# Reading a nanobody's interface with a polyketide cyclase

The starting design is a nanobody modelled against the β-strands of a polyketide cyclase from Pseudooceanicola. The verdicts below come from predictions rather than measured affinities, and the structures are computed too.

Target: MGGFADTFVTRVPGQVPLSDYVAAFYTSPVFKAERLILRLAGHPSTDDDAIAVAQGTKDRFAIWRDPIRTQTELLMQEASGATASWFMVEPGSEETTLYFGSHVRPRADGSGMPFLFKVLAGFHNVYSHALLSAAARRLRAM

Starting binder: QVQLVESGGGLVQAEGSLRLSCLVSGDISSNYVIGWYRQAPGKQREFVARIEPDGSIVYADSVRGRFTISKDNSKKTLYLQMGSLQPEDTAVYYCRLLDFLSYWGQGTQVTVSS

Structure prediction before any mutation:
């Protein structure tokens, strides 16, 4: 199936539960830029919404819904199926490994050119690295 | 879908060596994490070694210096060369691929006798 899906990994000191990781991710300055765009498109969200989803007390915010959650993993899905985000924590003795997976599926009609898919894949990679890095910085400042 | 098939386990004497293989089939992303985990009887599954998307290799402290992870992209195979094996290394060893989601193999038993 076409599209782009990638997994990104980093490490932070200490024991970090899934809820703290997801909260830091969804409230990071980088992700807040996306939330601003979504707000202007009619899908507002607050930091309280994002934290509640991270804690498992709410099942949606903005365009994201239908969480599938375990103690260490969260999959958030966009209603149309065009995007999904996967989060995992893997605590070690002195640090926690953080995983972020992202999936963007092109439109089924193949409307994108091959060059456009390459540009979107490159942006996706850079953006995904920035998202994970921003979440890690927030966790280290806690 | 993605399938992972481990092989190479068996019974070996302490201080011996084994090489595990994991054949990866199916469509995988361009940016993934792949590695080995193990589960001893009555214990939780634990990390052993992984290869990250940039080619970086990370080992658990308990195996560093004794185990070597590698992959052969042309054969779509992940390897774990295990040396200086001790009874504490006895476990079912699992191959794991973190592509967008997490995929596990069925496991291969390694038993180290004293």
């Amino acid at each position: 199936m076409g599209g782009f899906a990638d997994t990104f990994v980093t490490r932070v000191p200490g024991q970090v539960p899934l809820s703290d990781y997801v909260a830091a991710f969804y409230t990071s300055p980088v992700f807040k830029a996306e939330r601003l765009i979504l707000r202007l498109a009619g899908h507002p969200s607050t930091d309280d919404d994002a934290i509640a989803v991270a804690q498992g007390t709410k099942d949606r915010f903005a365009i994201w819904r239908d969480p599938i959650r375990t103690q260490t993993e969260l999959l958030m899905q966009e209603a149309s199926g065009a995007t999904a985000s996967w989060f995992m924590v893997e605590p070690g003795s002195e640090e926690t490994t953080l995983y972020f997976g992202s999936h963007v599926r092109p439109r089924a009609d193949g409307s994108g050119m091959p060059f456009l898919f390459k540009v979107l894949a490159g942006f996706h990679n850079v953006y995904s690295h920035a998202l994970l890095s921003a979440a890690a910085r927030r966790l280290r400042a806690m | 879908q993605v399938q992972l098939v481990e092989s190479g386990g068996g019974l070996v004497q302490a201080e011996g060596s084994l090489r595990l293989s994991c054949l990866v089939s199916g469509d995988i992303s361009s940016n993934y994490v792949i590695g080995w985990y193990r589960q001893a009887p009555g214990k939780q599954r634990e990390f052993v070694a992984r290869i990250e998307p940039d080619g970086s290799i990370v080992y658990a402290d308990s195996v560093r210096g004794r185990f070597t992870i590698s992959k052969d992209n042309s054969k779509k195979t992940l390897y774990l060369q295990m040396g200086s094996l001790q009874p504490e290394d006895t476990a079912v060893y699992y191959c794991r691929l973190l592509d967008f989601l997490s995929y596990w193999g069925q496991g291969t038993q390694v038993t180290v006798s004293s």

Numbering is sequential along each chain, with no antibody scheme. The binder's CDR1 loop meets target residues Ala5 to Thr7, while CDR2 forms salt bridges with target Arg11 and Glu90. Framework Tyr37 hydrogen-bonds to that same glutamate. CDR3 makes further salt bridges and covers a largely hydrophobic patch that includes target Trp86, Met88 and Tyr99.

Each step changes the running best, which at first is this design.

## Step 1

Good or bad for binding: valine in place of Ser29 in CDR1, with isoleucine in place of Leu101 in CDR3?

Prediction: Very bad, so the starting design stays.

Ser29 hydrogen-bonds to the backbone of target Ala5, whereas Leu101 has no consistent contact. The variant cannot be placed reliably on the target. Valine's lack of a hydroxyl may matter, but either change could be responsible.

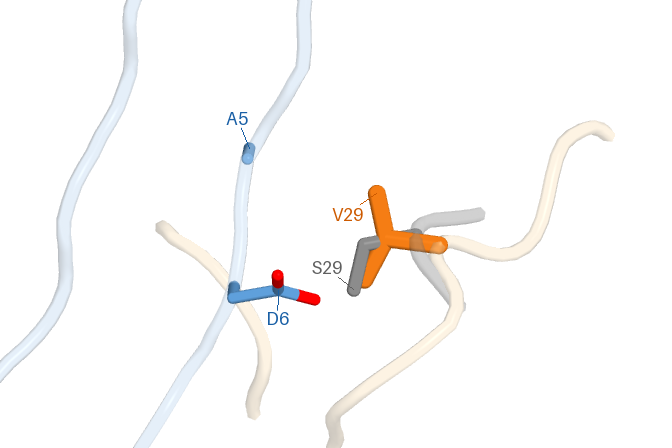
Valine in place of Ser29 near target Ala5 and Asp6, with the old side chain gray, the new one orange and target residues blue. Throughout, dashed lines are the polar contacts of just the one model drawn; a bond that most other predictions lack is treated as absent in the text.

## Step 2

Is binding worse or better with asparagine in place of Arg96 in CDR3?

Prediction: Far worse, and arginine is kept.

Arg96 forms salt bridges with target Glu73 and Glu90 and rests against target Met88. With asparagine, no dependable binding arrangement emerges. A short, neutral side chain probably cannot replace a long, positive one beside these acids.

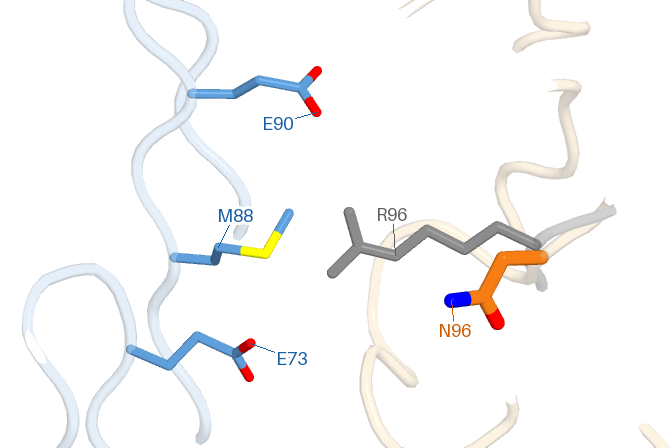
Asparagine in place of Arg96, overlaid on the earlier pose, with target Glu73, Met88 and Glu90.

## Step 3

Does methionine in place of Leu98 in CDR3 reduce the binder's affinity?

Prediction: No, affinity seems to increase, and this becomes the running best.

Leu98 lies against target Trp86, Met88 and Tyr99, with a backbone hydrogen bond to target Thr7. Methionine keeps only that bond and the tyrosine contact, while binder Arg50 gains packing against target Thr97. An unbranched, flexible chain may fit more easily, though the contacts alone do not explain the gain.

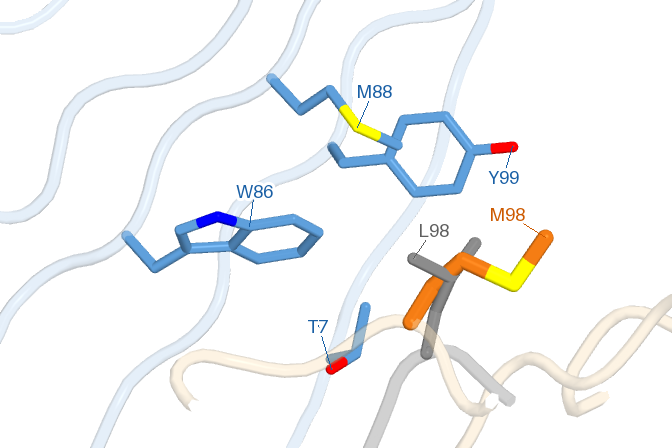
Methionine in place of Leu98, with target Thr7, Trp86, Met88 and Tyr99.

## Step 4

What verdict would you give lysine in place of Tyr32 in CDR1, with methionine in place of Ser102 in CDR3?

Prediction: Favourable; binding goes up sharply, and both changes carry forward.

Tyr32 has no lasting contact, but lysine hydrogen-bonds to the backbone of target Ala5. Ser102 only grazes target Glu73 and Trp86, while the longer methionine settles against both and reaches target Ile68. Binder Met98 also gains contact with target Met88.

These additions apparently outweigh the loss of Arg96's packing and of one hydrogen bond each from binder Ser29 and Asn31. Neither change can be credited alone.

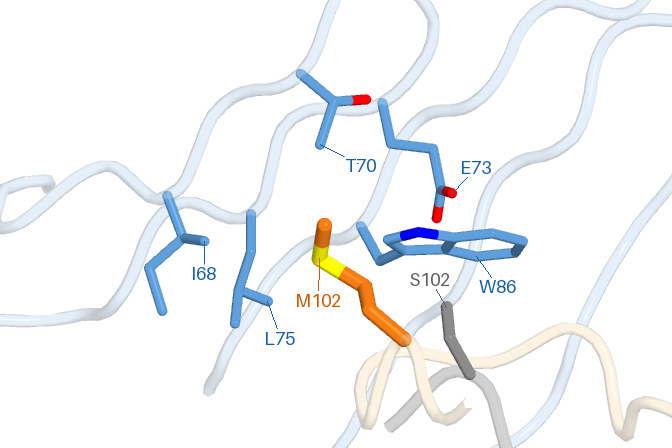
Methionine in place of Ser102, with target Ile68, Thr70, Glu73, Leu75 and Trp86.

## Step 5

Good or bad for binding: tyrosine in place of Asn31 in CDR1, with isoleucine in place of Asp99 in CDR3?

Prediction: Bad, by a wide margin; neither is kept.

Asn31 sits against target Asp6 and pairs backbone to backbone with target Thr7. Tyrosine holds neither contact, and binder Lys32 loses its hydrogen bond. Position 99 just brushes target Thr7 and Trp86 either way. The bulky ring may dislodge CDR1, although isoleucine could contribute to the decline.

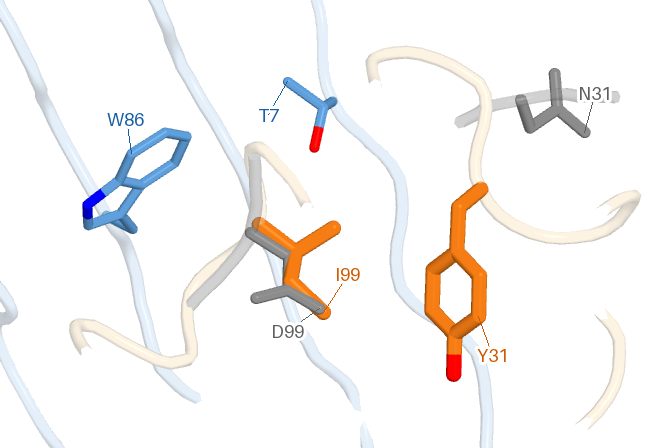
Tyrosine in place of Asn31 and isoleucine in place of Asp99, with target Thr7 and Trp86 and the old binder overlaid on the new pose.

## Step 6

Is binding worse or better with leucine in place of Glu52 in CDR2 and isoleucine in place of Asp99 in CDR3?

Prediction: Much worse, so the running best stands.

Glu52 touches target Val9 and forms a salt bridge with target Arg11; leucine instead meets target Tyr99. The binder shifts, bringing the formerly marginal position 99 against target Ala5, Gly101, Ser102 and His103. Binder Lys32 gains a salt bridge to target Asp6, but framework Tyr37 and Phe47 lose target Glu90. The new contacts seem unable to make up for the lost ones.

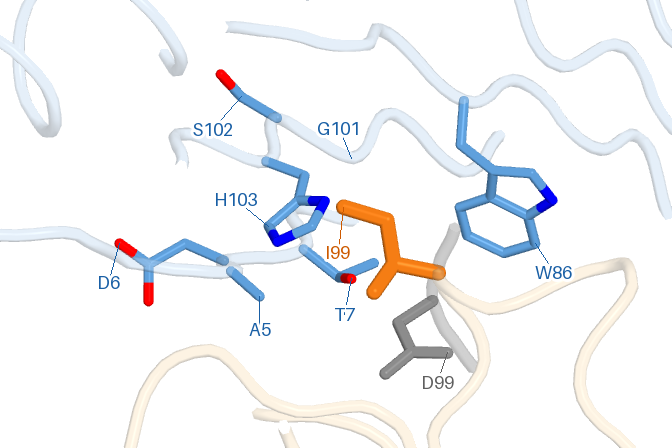
Isoleucine in place of Asp99, with target residues including Ala5, Gly101, Ser102 and His103.

## Step 7

Does threonine in place of Arg50 in CDR2 reduce the binder's affinity?

Prediction: Yes, affinity seems to fall steeply, and the change is dropped.

Although close to the target's positive Arg11, Arg50 forms a salt bridge with target Glu90 and hydrogen-bonds to target Thr97 and Tyr99. Threonine leaves the binder's placement uncertain, probably because it lacks the reach and charge for this network.

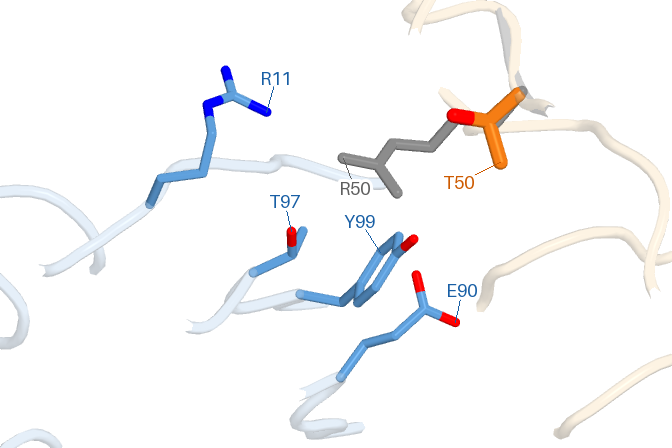
Threonine in place of Arg50, overlaid on the earlier pose, with target Arg11, Glu90, Thr97 and Tyr99.

## Step 8

What verdict would you give leucine in place of Pro53 in CDR2?

Prediction: Unfavourable; binding goes down greatly, so proline stays.

Proline only skims target Thr7 and Val9, and leucine skims just the threonine. The larger losses lie elsewhere: binder Asn31 lets go of target Asp6 and Thr7, and binder Glu52 of target Val9. Proline's rigid ring may help position these other residues.

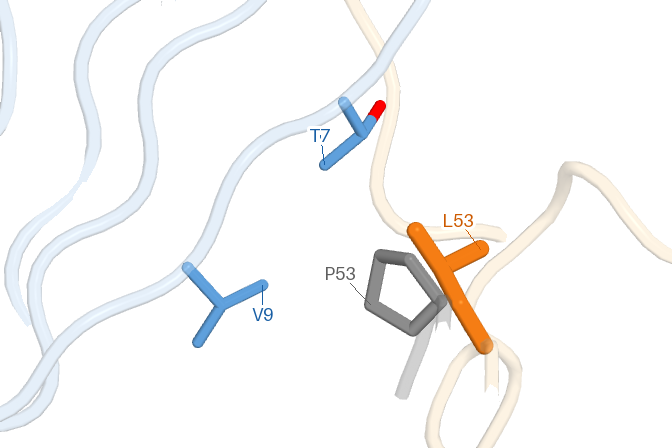
Leucine in place of Pro53, with target Thr7 and Val9.

## Step 9

Good or bad for binding: tryptophan in place of Asp99 and serine in place of Phe100, both in CDR3?

Prediction: Very bad, and both are discarded.

Phe100 nestles against target Ala5, Trp86 and His103, whereas serine finds no regular partner. Tryptophan reaches target Ala5, going beyond aspartate's glancing contacts, but binder Met98 loses its backbone bond to target Thr7. A ring at 99 apparently cannot stand in for one at 100, though the two effects are not separated.

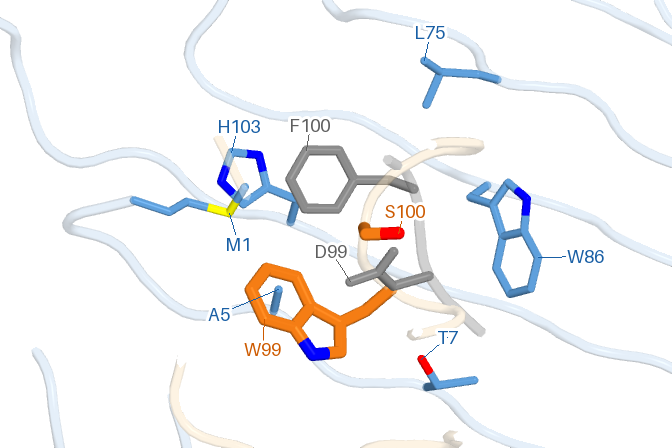
Tryptophan in place of Asp99 and serine in place of Phe100, with target residues including Ala5, Thr7, Trp86 and His103.

## Step 10

Is binding worse or better with proline in place of Glu52 in CDR2?

Prediction: Far worse; glutamate remains.

No convincing complex emerges. Proline cannot reproduce glutamate's salt bridge with target Arg11 and may also distort the loop. As in step 6, the missing charge pair is a plausible cause.

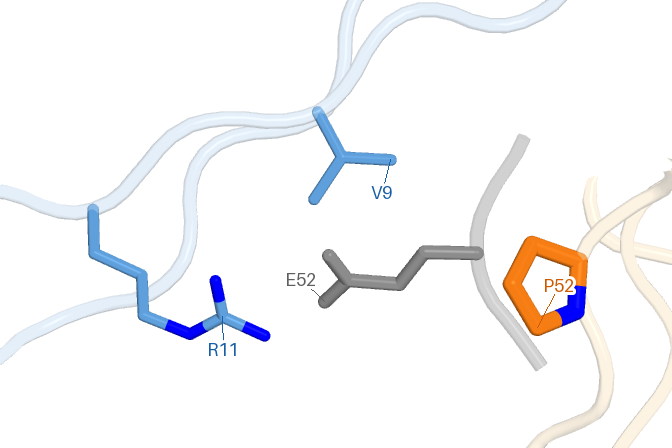
Proline in place of Glu52, with target Val9 and Arg11.

## Step 11

Does aspartate in place of Asn31 in CDR1, with histidine in place of Arg96 in CDR3, reduce affinity?

Prediction: Yes, affinity seems to decrease greatly, leaving the running best unchanged.

The variant has no trustworthy placement. Histidine, shorter and mostly neutral, is unlikely to preserve Arg96's salt bridge with target Glu73. Aspartate would put a negative charge where Asn31 touches target Asp6. Either could hurt.

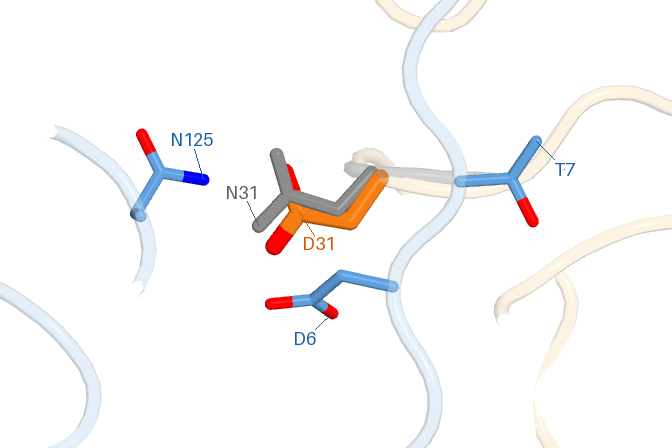
Aspartate in place of Asn31, overlaid on the earlier pose, with target Asp6, Thr7 and Asn125.

## Step 12

What verdict would you give glycine in place of Ser30 in CDR1, with tyrosine in place of Phe100 in CDR3?

Prediction: Favourable; binding goes up, and both join the running best.

Tyrosine retains the ring's packing against target Ala5 and His103, gives up target Trp86, and adds a hydrogen bond to the histidine. Neither residue at 30 makes a persistent contact, but neighbouring Asn31 now meets target Phe8. The added hydroxyl may explain the gain, and glycine's flexibility may also help.

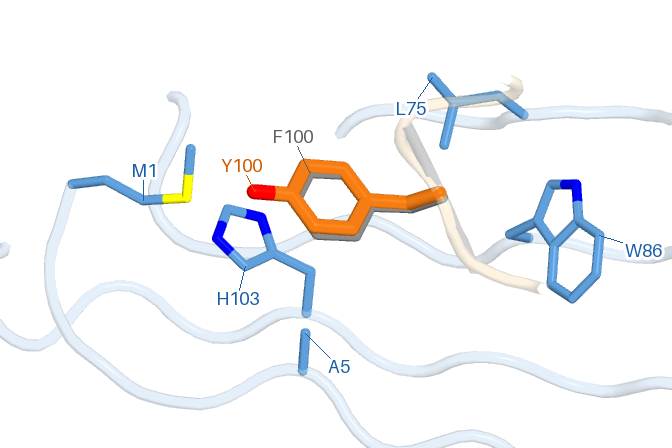
Tyrosine in place of Phe100, with target Met1, Ala5, Leu75, Trp86 and His103.

## Step 13

Good or bad for binding: tyrosine in place of Met98 in CDR3?

Prediction: Very bad, so methionine is retained.

Both residues contact target Trp86, Met88 and Tyr99 and keep the backbone bond to target Thr7. Only binder Val33's contact with target Val9 disappears. The rigid ring may fit awkwardly, but the contacts do not account for so large a drop.

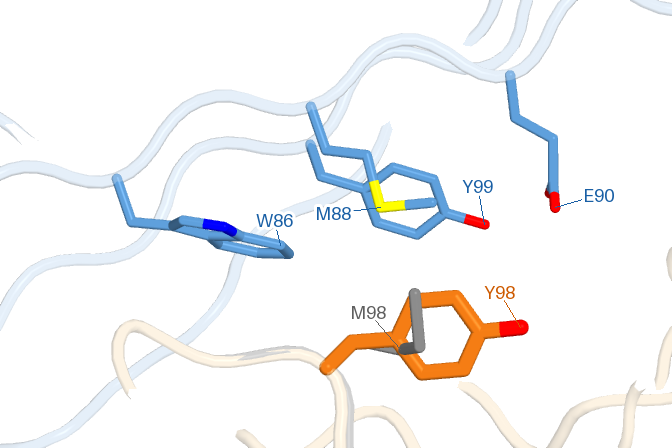
Tyrosine in place of Met98, with target Trp86, Met88, Glu90 and Tyr99.

## Step 14

Is binding worse or better with aspartate in place of Glu52 in CDR2 and isoleucine in place of Arg96 in CDR3?

Prediction: Much worse, and neither carries forward.

How this variant would sit is unresolved. Isoleucine cannot form the salt bridge with target Glu73, while aspartate keeps its charge but may fall short of target Arg11. Since losing Arg96 alone is damaging in step 2, this says little about aspartate.

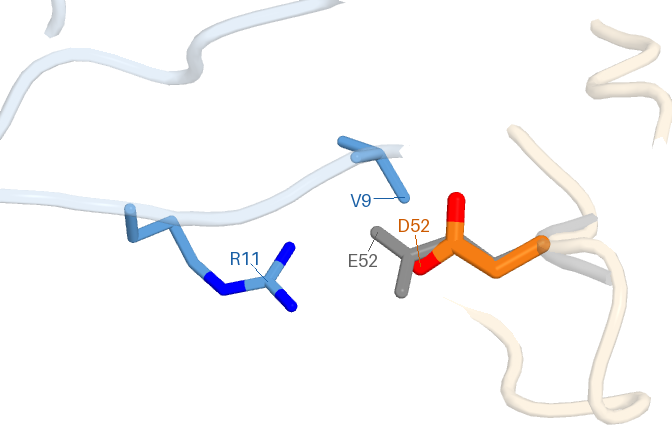
Aspartate in place of Glu52, overlaid on the earlier pose, with target Val9 and Arg11.

## Step 15

Does lysine in place of Asn31 in CDR1, with leucine in place of Arg96 in CDR3, reduce affinity?

Prediction: Yes, affinity seems to drop sharply; the running best holds.

Lysine might be expected to attract target Asp6, which Asn31 touches, yet no reliable complex appears. Leucine removes the charge that pairs with target Glu73, which could mask whatever lysine does.

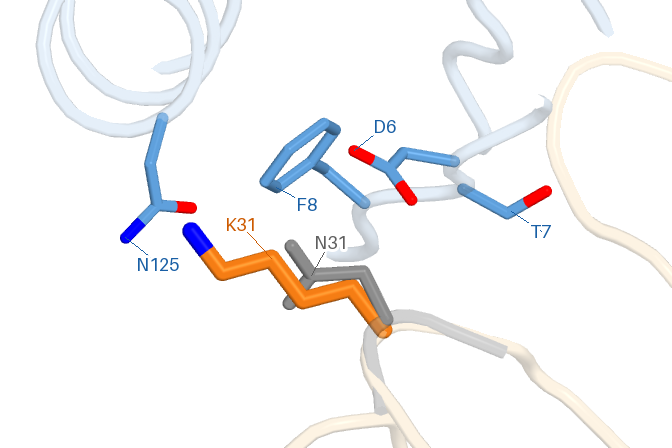
Lysine in place of Asn31, overlaid on the earlier pose, with target Asp6, Thr7, Phe8 and Asn125.

## Step 16

What verdict would you give glycine in place of Arg96 and glutamine in place of Tyr100, both in CDR3?

Prediction: Unfavourable; binding goes far down, and both are set aside.

Glycine offers no side chain to target Glu73, and glutamine has no ring to lay against target Ala5 and His103. The binder finds no well-defined position, plausibly because two anchors go at once.

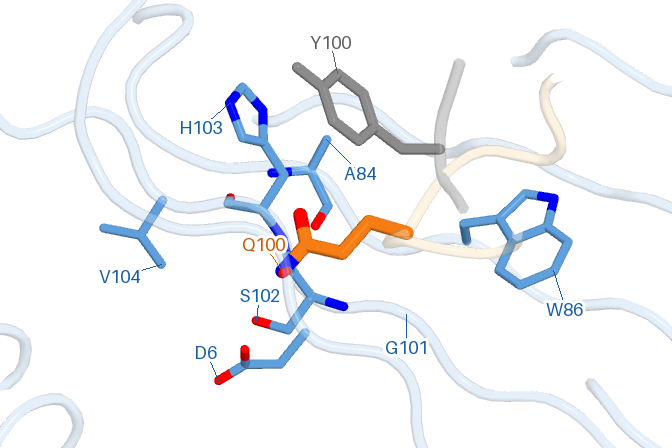
Glutamine in place of Tyr100, overlaid on the earlier pose, with target residues including Ala84, Trp86 and His103.

## What the target wants

The best design overall comes from step 12. Its interface is modelled with confidence, and it is predicted to bind far better than the start. Its new residues are Gly30, Lys32, Met98, Tyr100 and Met102.

Final binder: QVQLVESGGGLVQAEGSLRLSCLVSGDISGNKVIGWYRQAPGKQREFVARIEPDGSIVYADSVRGRFTISKDNSKKTLYLQMGSLQPEDTAVYYCRLMDYLMYWGQGTQVTVSS

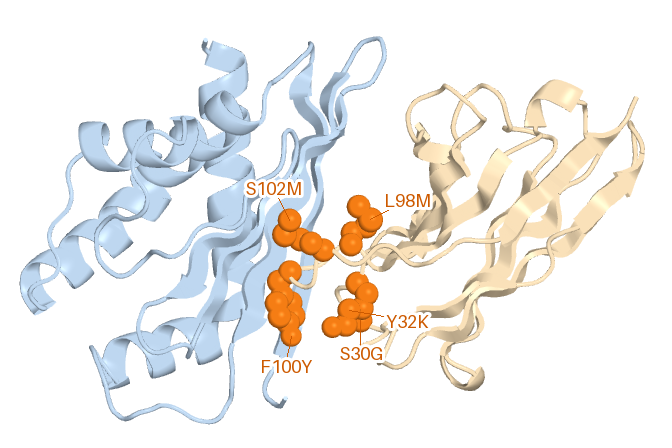
The whole final complex, with the target pale blue, the binder pale orange and side chains that differ from the start as orange spheres.

The predictions favour long, charged side chains matched to the target's charges: binder Arg50 with target Glu90, binder Glu52 with target Arg11, and binder Arg96 with target Glu73. Framework Tyr37 and Phe47 flank the first pair. Along the target strand from Ala5 to Val9, they favour hydrogen bonds from Asn31, Lys32 and the Met98 backbone, with packing from Val33.

Around target Trp86, they favour flexible, hydrophobic methionine at binder positions 98 and 102. Beside target His103, they favour an aromatic residue at 100 that can also hydrogen-bond. Of the changes kept, only Met98 is tested alone.

The predictions argue against removing any of the three paired charges, putting tyrosine at 98 or replacing Pro53 with leucine. With less certainty, because the evidence comes from paired changes, they also discourage replacing Asn31, putting bulky hydrophobic residues at 99 or removing the ring at 100.